# Nanobody mutations against a DUF1902 domain-containing protein

The target was a DUF1902 domain-containing protein from Pseudomonadota.

Target sequence: MNPVIVVKAAFDAEAGVWIIESSDVHGLRIEAPTLEALVERIPVAIQDLLGTDLSDDALIDTPIEVIAHAGTRVRLSLAA

Starting nanobody, numbered sequentially: QVQLVESGGGLVQAGGSLRLSCAASGATDSIYFRTWFRQAPGKEREFVAAVSRSGRIITYLPSVKGRFTISRDNAKNTVYLQMSSLKPEDTAVYYCGGSEFYFSVRESAIDYWGQGTQVTVSS

Modelled complex:
Amino acid sequence: MNPVIVVKAAFDAEAGVWIIESSDVHGLRIEAPTLEALVERIPVAIQDLLGTDLSDDALIDTPIEVIAHAGTRVRLSLAA
Amino acid sequence: QVQLVESGGGLVQAGGSLRLSCAASGATDSIYFRTWFRQAPGKEREFVAAVSRSGRIITYLPSVKGRFTISRDNAKNTVYLQMSSLKPEDTAVYYCGGSEFYFSVRESAIDYWGQGTQVTVSS
């Protein structure tokens, strides 16, 4: 079994921070000032949330895929 | 309903120590970060320290690191701030906060606030 944890991130323009939009880990809520910081915080927060306090021998290295979306706008002229 | 109650404030001489407590009650299961903020007269609230639900993630304001220690007792649902080597500039009302987000160090990201406890450090 090779579970991949998928976490979707979005920028909250009103708060000016990146947040978790959805996650395979129930209840995972993180904010960060940059996407890089958010990615660094995900594994630490997951471990805290799940209460994992096992020895290194009991832990399974689990890959995390982070998908981020951002949108923006530009005003264009419709030239020929 | 979540309630946060601070205690342990008071008057202390510079170089002294105090321990603040923040007892939480109510529906606290989704509070992932417990925080301390402080507000000196005429200034905005500033982040001081935070601890995660399990106690594994701890963050400090750089100017208090090494002097203040945040900890928690989950059996009492209480967070502590042990303040040592106190300076007059530490004088402020200290507020505890709770957030449903990990790493919430911004004032606007705090979902629940206590009423505050005064700390006064005399020179």
């Amino acid at each position: 079994m090779n579970p991949v944890i998928v976490v979707k991130a979005a920028f909250d323009a009103e708060a000016g921070v990146w947040i978790i939009e959805s996650s395979d880990v129930h209840g995972l809520r993180i904010e960060a000032p940059t996407l890089e910081a958010l990615v660094e915080r995900i594994p630490v927060a997951i471990q805290d949330l799940l209460g994992t306090d096992l020895s290194d021998d009991a832990l399974i290295d689990t890959p995390i895929e982070v998908i981020a979306h951002a949108g923006t706008r530009v005003r264009l002229s419709l030239a020929a | 309903q979540v309630q946060l109650v601070e205690s342990g404030g008071g008057l202390v001489q510079a170089g002294g120590s105090l321990r603040l407590s923040c007892a939480a009650s109510g529906a606290t299961d989704s509070i992932y970060f417990r925080t301390w903020f402080r507000q000196a007269p005429g200034k905005e609230r500033e982040f001081v320290a935070a601890v995660s639900r399990s106690g594994r993630i701890i963050t400090y304001l750089p100017s208090v690191k090494g002097r203040f220690t945040i900890s928690r007792d989950n059996a009492k649902n209480t967070v502590y701030l042990q303040m040592s080597s106190l300076k007059p500039e530490d004088t402020a009302v200290y507020y505890c906060g709770g957030s449903e987000f990990y790493f919430s160090v911004r004032e606007s990201a705090i979902d629940y606030w206590g009423q505050g406890t005064q700390v006064t450090v005399s020179s």

All structures and binding effects described here were computed, not measured.

## Mutant 1: S52→Y, F103→L

For S52→Y with F103→L, predicted binding to the target was far lower. In the starting design, S52 in CDR2 hydrogen-bonded to target D48, and F103 in CDR3 lay against target R41, both on a helix. The mutant could not be placed reliably. Tyrosine may have crowded the serine's site, or leucine may have covered R41 less well.

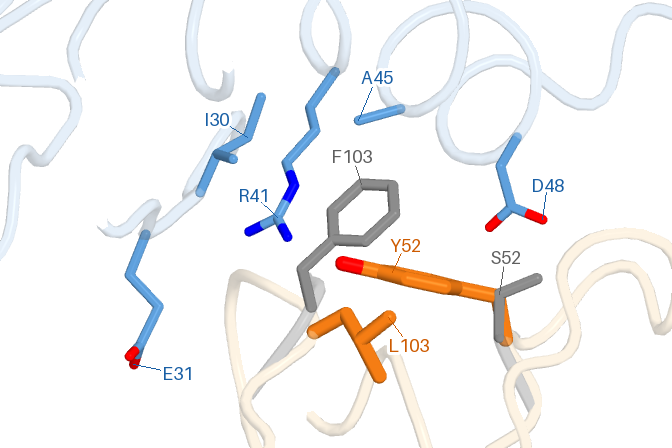
S52→Y and F103→L overlaid on the starting pose near target R41, A45 and D48, with old side chains gray, new ones orange and target residues blue. Here and below, any dashes link polar atoms that lie close in one sampled model; a bond that most other predictions lack is treated as absent in the text.

## Mutant 2: F101→Q, Y102→W, R106→Y

Logged F101→Q, Y102→W and R106→Y in CDR3. Predicted affinity: greatly worsened. F101 had rested on target strand residues I19, R29, I30 and E31, while R106 formed a salt bridge with E31. Y102 had paired its backbone with target R29 and E31, nestled against I30, A45, D48 and L49, and hydrogen-bonded to D48 and the L49 backbone. No dependable pose emerged, and any of the mutations could have been responsible.

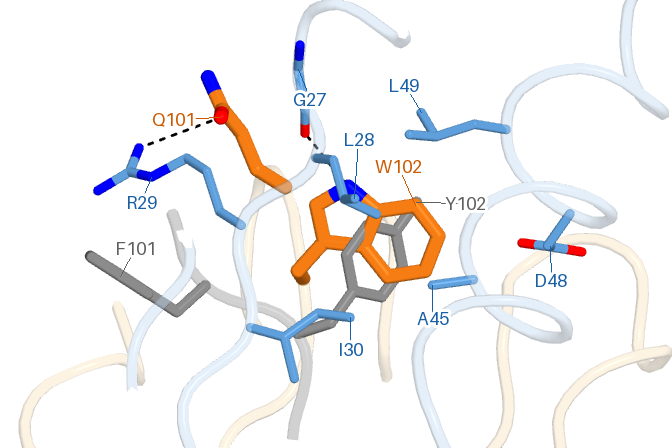
F101→Q and Y102→W near target R29, I30, D48 and L49.

## Mutant 3: S52→D, Y102→H

As far as modelled binding went, S52→D with Y102→H was highly detrimental. Both original residues had hydrogen-bonded to target D48. Aspartate would bring a negative charge beside that carboxylate, and histidine lacks tyrosine's reach. Either could explain the uncertain pose.

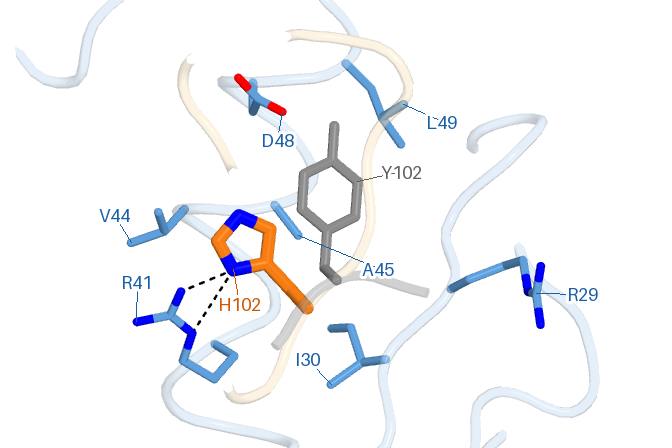
Y102→H near target I30, A45, D48 and L49.

## Mutant 4: S54→D

Flagging S54→D: probably far looser than the current lead, still the starting design. This CDR2 serine had sat against target D48, hydrogen-bonding through both backbone and side chain. The mutation alone left no trustworthy pose, plausibly because it replaced a hydrogen-bond donor with a charge that repels D48.

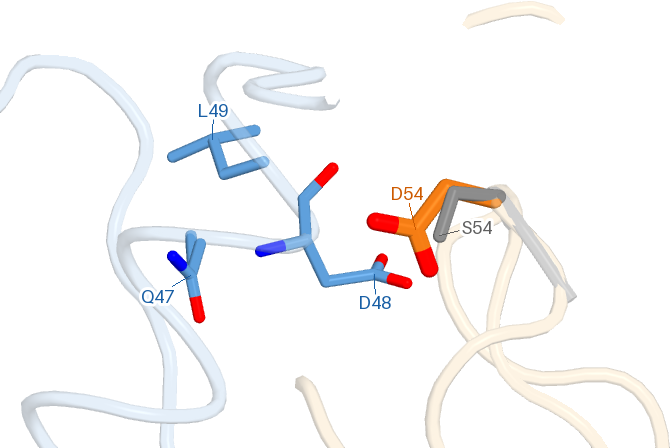
S54→D overlaid on the starting pose near target Q47, D48 and L49.

## Mutant 5: V105→Y

Annotation for V105→Y: probably a neutral change. This CDR3 valine had made no consistent contact with the target. Tyrosine only grazed target R41, and binder S104 lost its hydrogen bond to target E31. Neither difference appeared to matter much, and the starting design stayed in place.

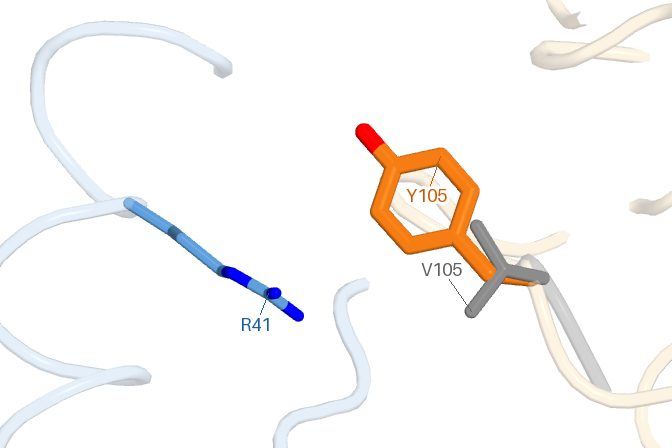
V105→Y beside target R41.

## Mutant 6: R56→G, F101→S, Y102→P

For R56→G, F101→S and Y102→P, computed binding was much lower. R56 in CDR2 had only brushed the target around Q47 and D48, but the two aromatics had made extensive contact. Serine offers little packing surface, and proline lacks the backbone NH used in strand pairing. Those losses may explain why no clear pose was found.

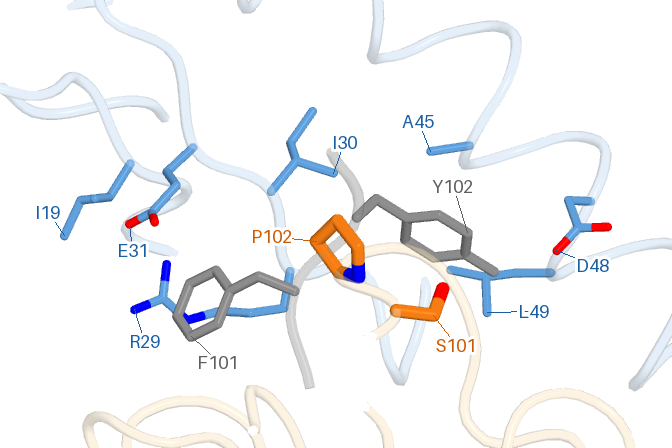
F101→S and Y102→P near target I19, R29, I30, E31 and D48.

## Mutant 7: S52→Y, S104→L

Logged S52→Y and S104→L. Expected affinity: sharply worsened, with the pose unresolved. The serines had hydrogen-bonded to target D48 and E31, respectively. Mutant 5 had lost the S104 bond without evident cost, which cast suspicion on Y52, although a clash from leucine remained possible.

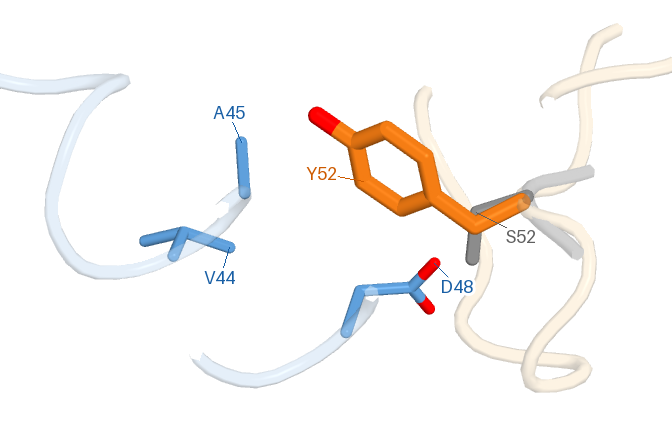
S52→Y overlaid on the starting pose near target V44, A45 and D48.

## Mutant 8: G55→L, E100→R, V105→Y

As far as predicted binding went, G55→L, E100→R and V105→Y together were beneficial, and this mutant became the current lead. In CDR2, G55 had scarcely reached target D48, whereas L55 hydrogen-bonded to it through the backbone. Binder R56 gained a backbone bond and packing there too. Binder S54 exchanged a bond to the D48 side chain for one to its backbone, and I57 lost its packing on D48.

In CDR3, E100→R replaced a salt bridge to target R29 with a normally unfavorable pair of like charges. Y105 again skimmed target R41, and the S104 bond to target E31 again disappeared. Better CDR2 backbone bonding may have outweighed these costs, but neither G55→L nor E100→R was tried alone.

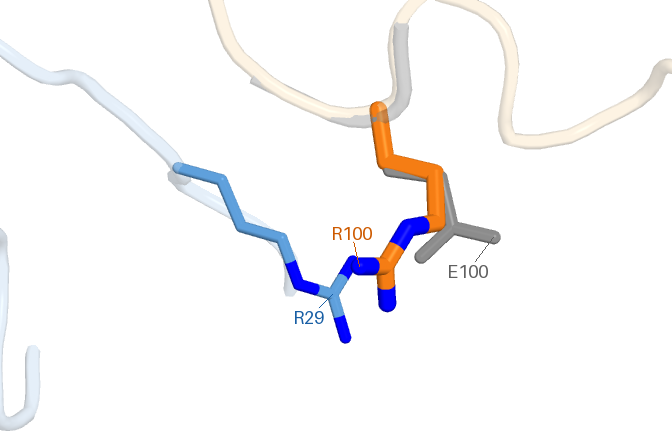
E100→R beside target R29.

## Mutant 9: R53→L

Flagging R53→L: probably tighter than the current lead, which it replaced. The backbone at this CDR2 position hydrogen-bonded to target D48 before and after. The new contact came from binder Y32 in CDR1, which now lay against target loop residue G27. The shorter, uncharged leucine may have helped that tyrosine settle.

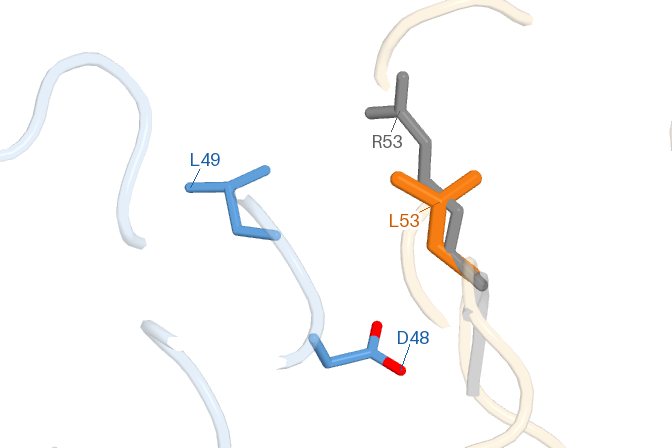
R53→L near target D48 and L49.

## Mutant 10: L55→Y, R56→G, Y102→P

Annotation for L55→Y, R56→G and Y102→P: probably a much worse binder. L55 and R56 had made backbone bonds to target D48, and R56 had also packed along Q47 and D48 and bonded to the Q47 backbone. No convincing pose remained. As in mutant 6, glycine removed the arginine side chain, while proline likely disrupted pairing with the target strand.

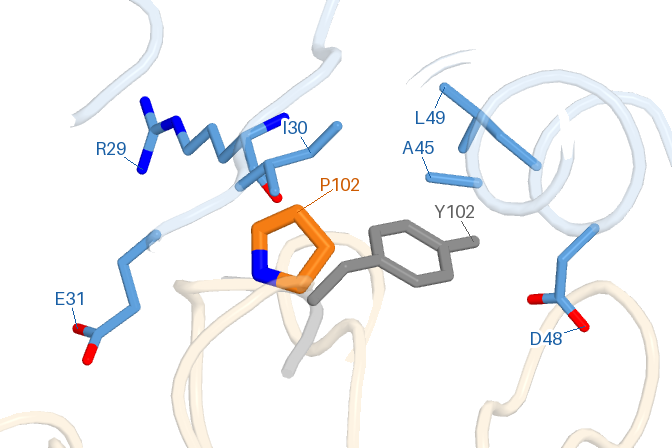
Y102→P overlaid on the current lead's pose near target R29, I30, E31 and D48.

## Mutant 11: L53→T, I57→T, F103→S

For L53→T, I57→T and F103→S, modelled binding was far lower. L53 had made a backbone bond to target D48, I57 had covered target V44, and F103 had contacted target I30, R41 and V44. The pose became uncertain, perhaps because small polar side chains could not bury this largely nonpolar patch.

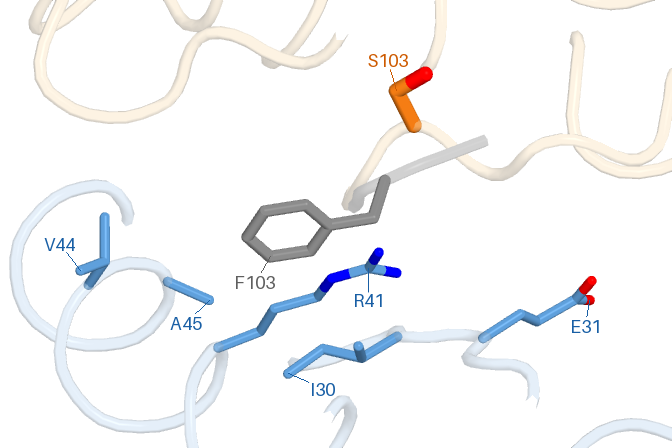
F103→S near target I30, R41 and V44.

## Mutant 12: S52→V, Y102→L, R106→I

Logged S52→V, Y102→L and R106→I. Predicted affinity: severely worsened. These aliphatic side chains could not reproduce the hydrogen bonds from S52 and Y102 to target D48, or the R106 salt bridge to target E31. Leaving those acids without partners may explain the lack of a reliable pose.

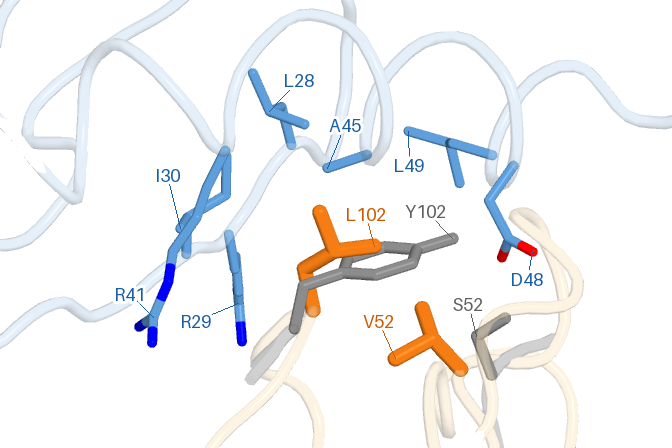
S52→V and Y102→L overlaid on the current lead's pose near target I30, A45, D48 and L49.

## Mutant 13: L53→F

As far as computed binding went, L53→F was detrimental. The backbone bond to target D48 survived, but binder Y32 lost both its packing on target G27 and its hydrogen bond to that residue's backbone. Taken with R53→L, this suggested that position 53 acted through Y32, with leucine fitting better than either larger residue.

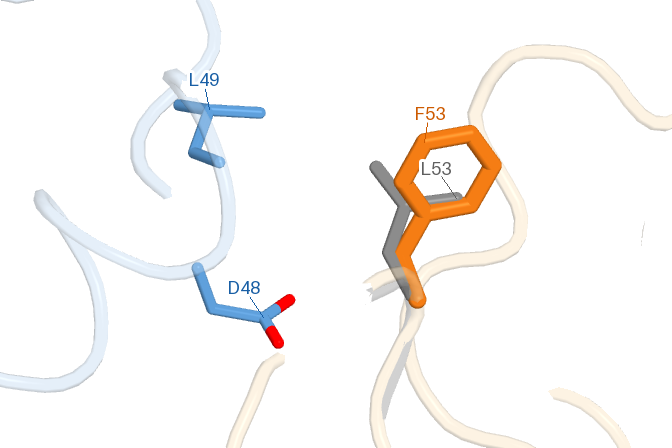
L53→F near target D48 and L49.

## Mutant 14: Y32→K, S54→I

Flagging Y32→K with S54→I: probably much looser than the current lead. Y32 had lain across target G27, R29 and L49 and bonded to the G27 backbone, while S54 had sat against and bonded to target D48. The mutant had no well-defined pose. Lysine could have been repelled by R29, and branched isoleucine could have crowded D48.

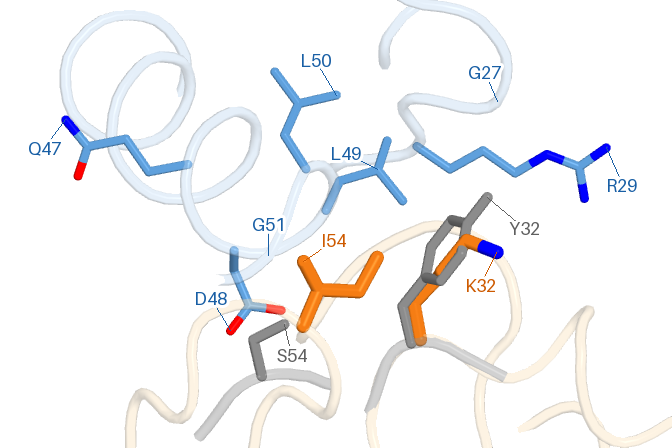
Y32→K and S54→I overlaid on the current lead's pose near target G27, R29, D48 and L49.

## Mutant 15: S54→V, R100→Y, Y105→F

Annotation for S54→V, R100→Y and Y105→F: probably a far worse binder, with no secure placement on the target. R100 had packed against target R29 despite their shared charge, and Y105 had been marginal. Valine, like aspartate and isoleucine before it, may have fitted poorly where S54 met target D48, though its effect was not isolated.

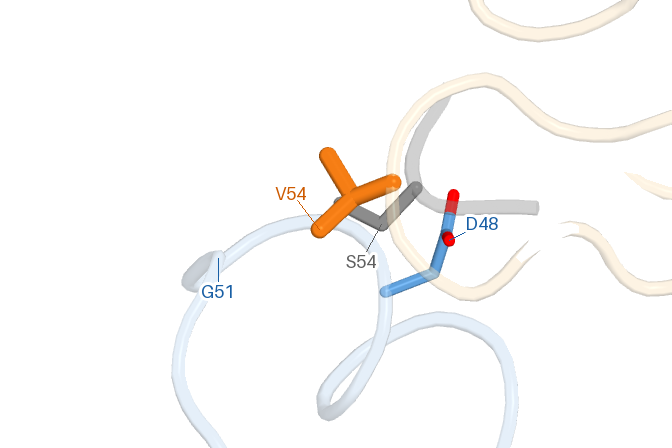
S54→V near target D48 and G51.

## Mutant 16: S104→A, A109→S

For S104→A with A109→S, predicted binding was higher, and this mutant became the current lead. Neither serine nor alanine at CDR3 position 104 contacted the target consistently. A109 had only just reached target E31, whereas S109 hydrogen-bonded to it. That bond was a plausible source of the gain, although S104→A could also have affected the loop.

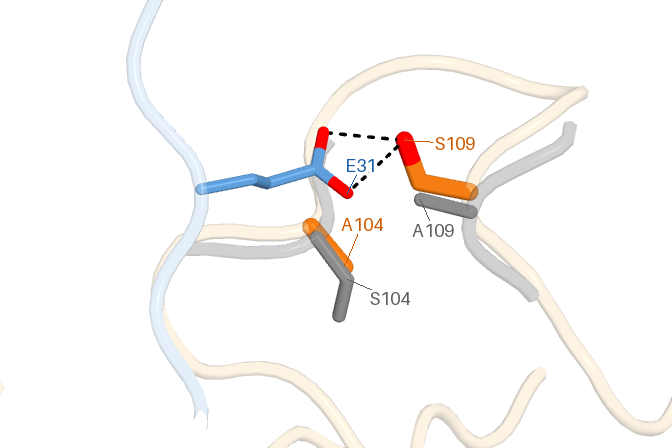
S104→A and A109→S near target E31.

## The final design and what the predictions favored

Mutant 16 was the best design overall, carrying R53→L, G55→L, E100→R, S104→A, Y105 in place of V105, and A109→S. It was predicted to bind far better than the start, with a confidently modelled interface.

Final sequence: QVQLVESGGGLVQAGGSLRLSCAASGATDSIYFRTWFRQAPGKEREFVAAVSLSLRIITYLPSVKGRFTISRDNAKNTVYLQMSSLKPEDTAVYYCGGSRFYFAYRESSIDYWGQGTQVTVSS

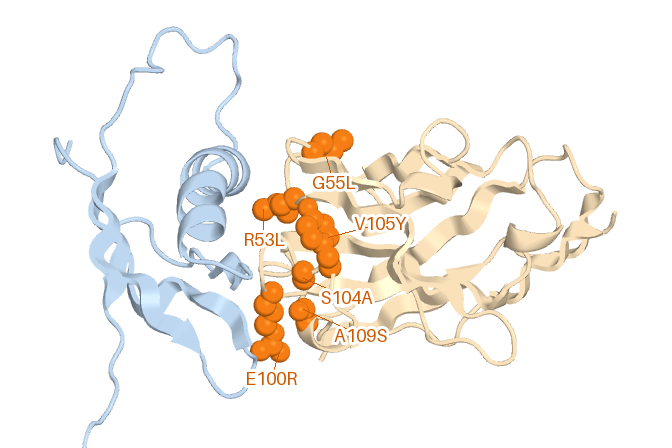
The final complex, with the target pale blue, the binder pale orange and side chains that differ from the start as orange spheres.

On the target helix, the predictions favored surrounding D48 with hydrogen-bond donors: binder S52, Y102 and the backbone of residues 53 to 56. Small serines suited positions 52 and 54. Leucine suited position 53, apparently by helping binder Y32 meet target G27. Binder I57 and F103 gave nonpolar cover to target V44, I30 and the R41 side chain.

Along the target strand, they favored an aromatic F101 and a tyrosine at 102, which joined backbone pairing with packing and hydrogen bonds to the helix. Target E31 was partnered by positive R106 and hydroxyl-bearing S109. The salt bridge to target R29 proved dispensable in the models, and position 105 accepted valine or tyrosine.

The predictions argued against acidic or larger residues at 52 and 54, phenylalanine at 53, small polar replacements for the packing residues, and replacing Y102. Only S54→D and L53→F showed a predicted penalty on their own, so the other cautions rest on combined mutations.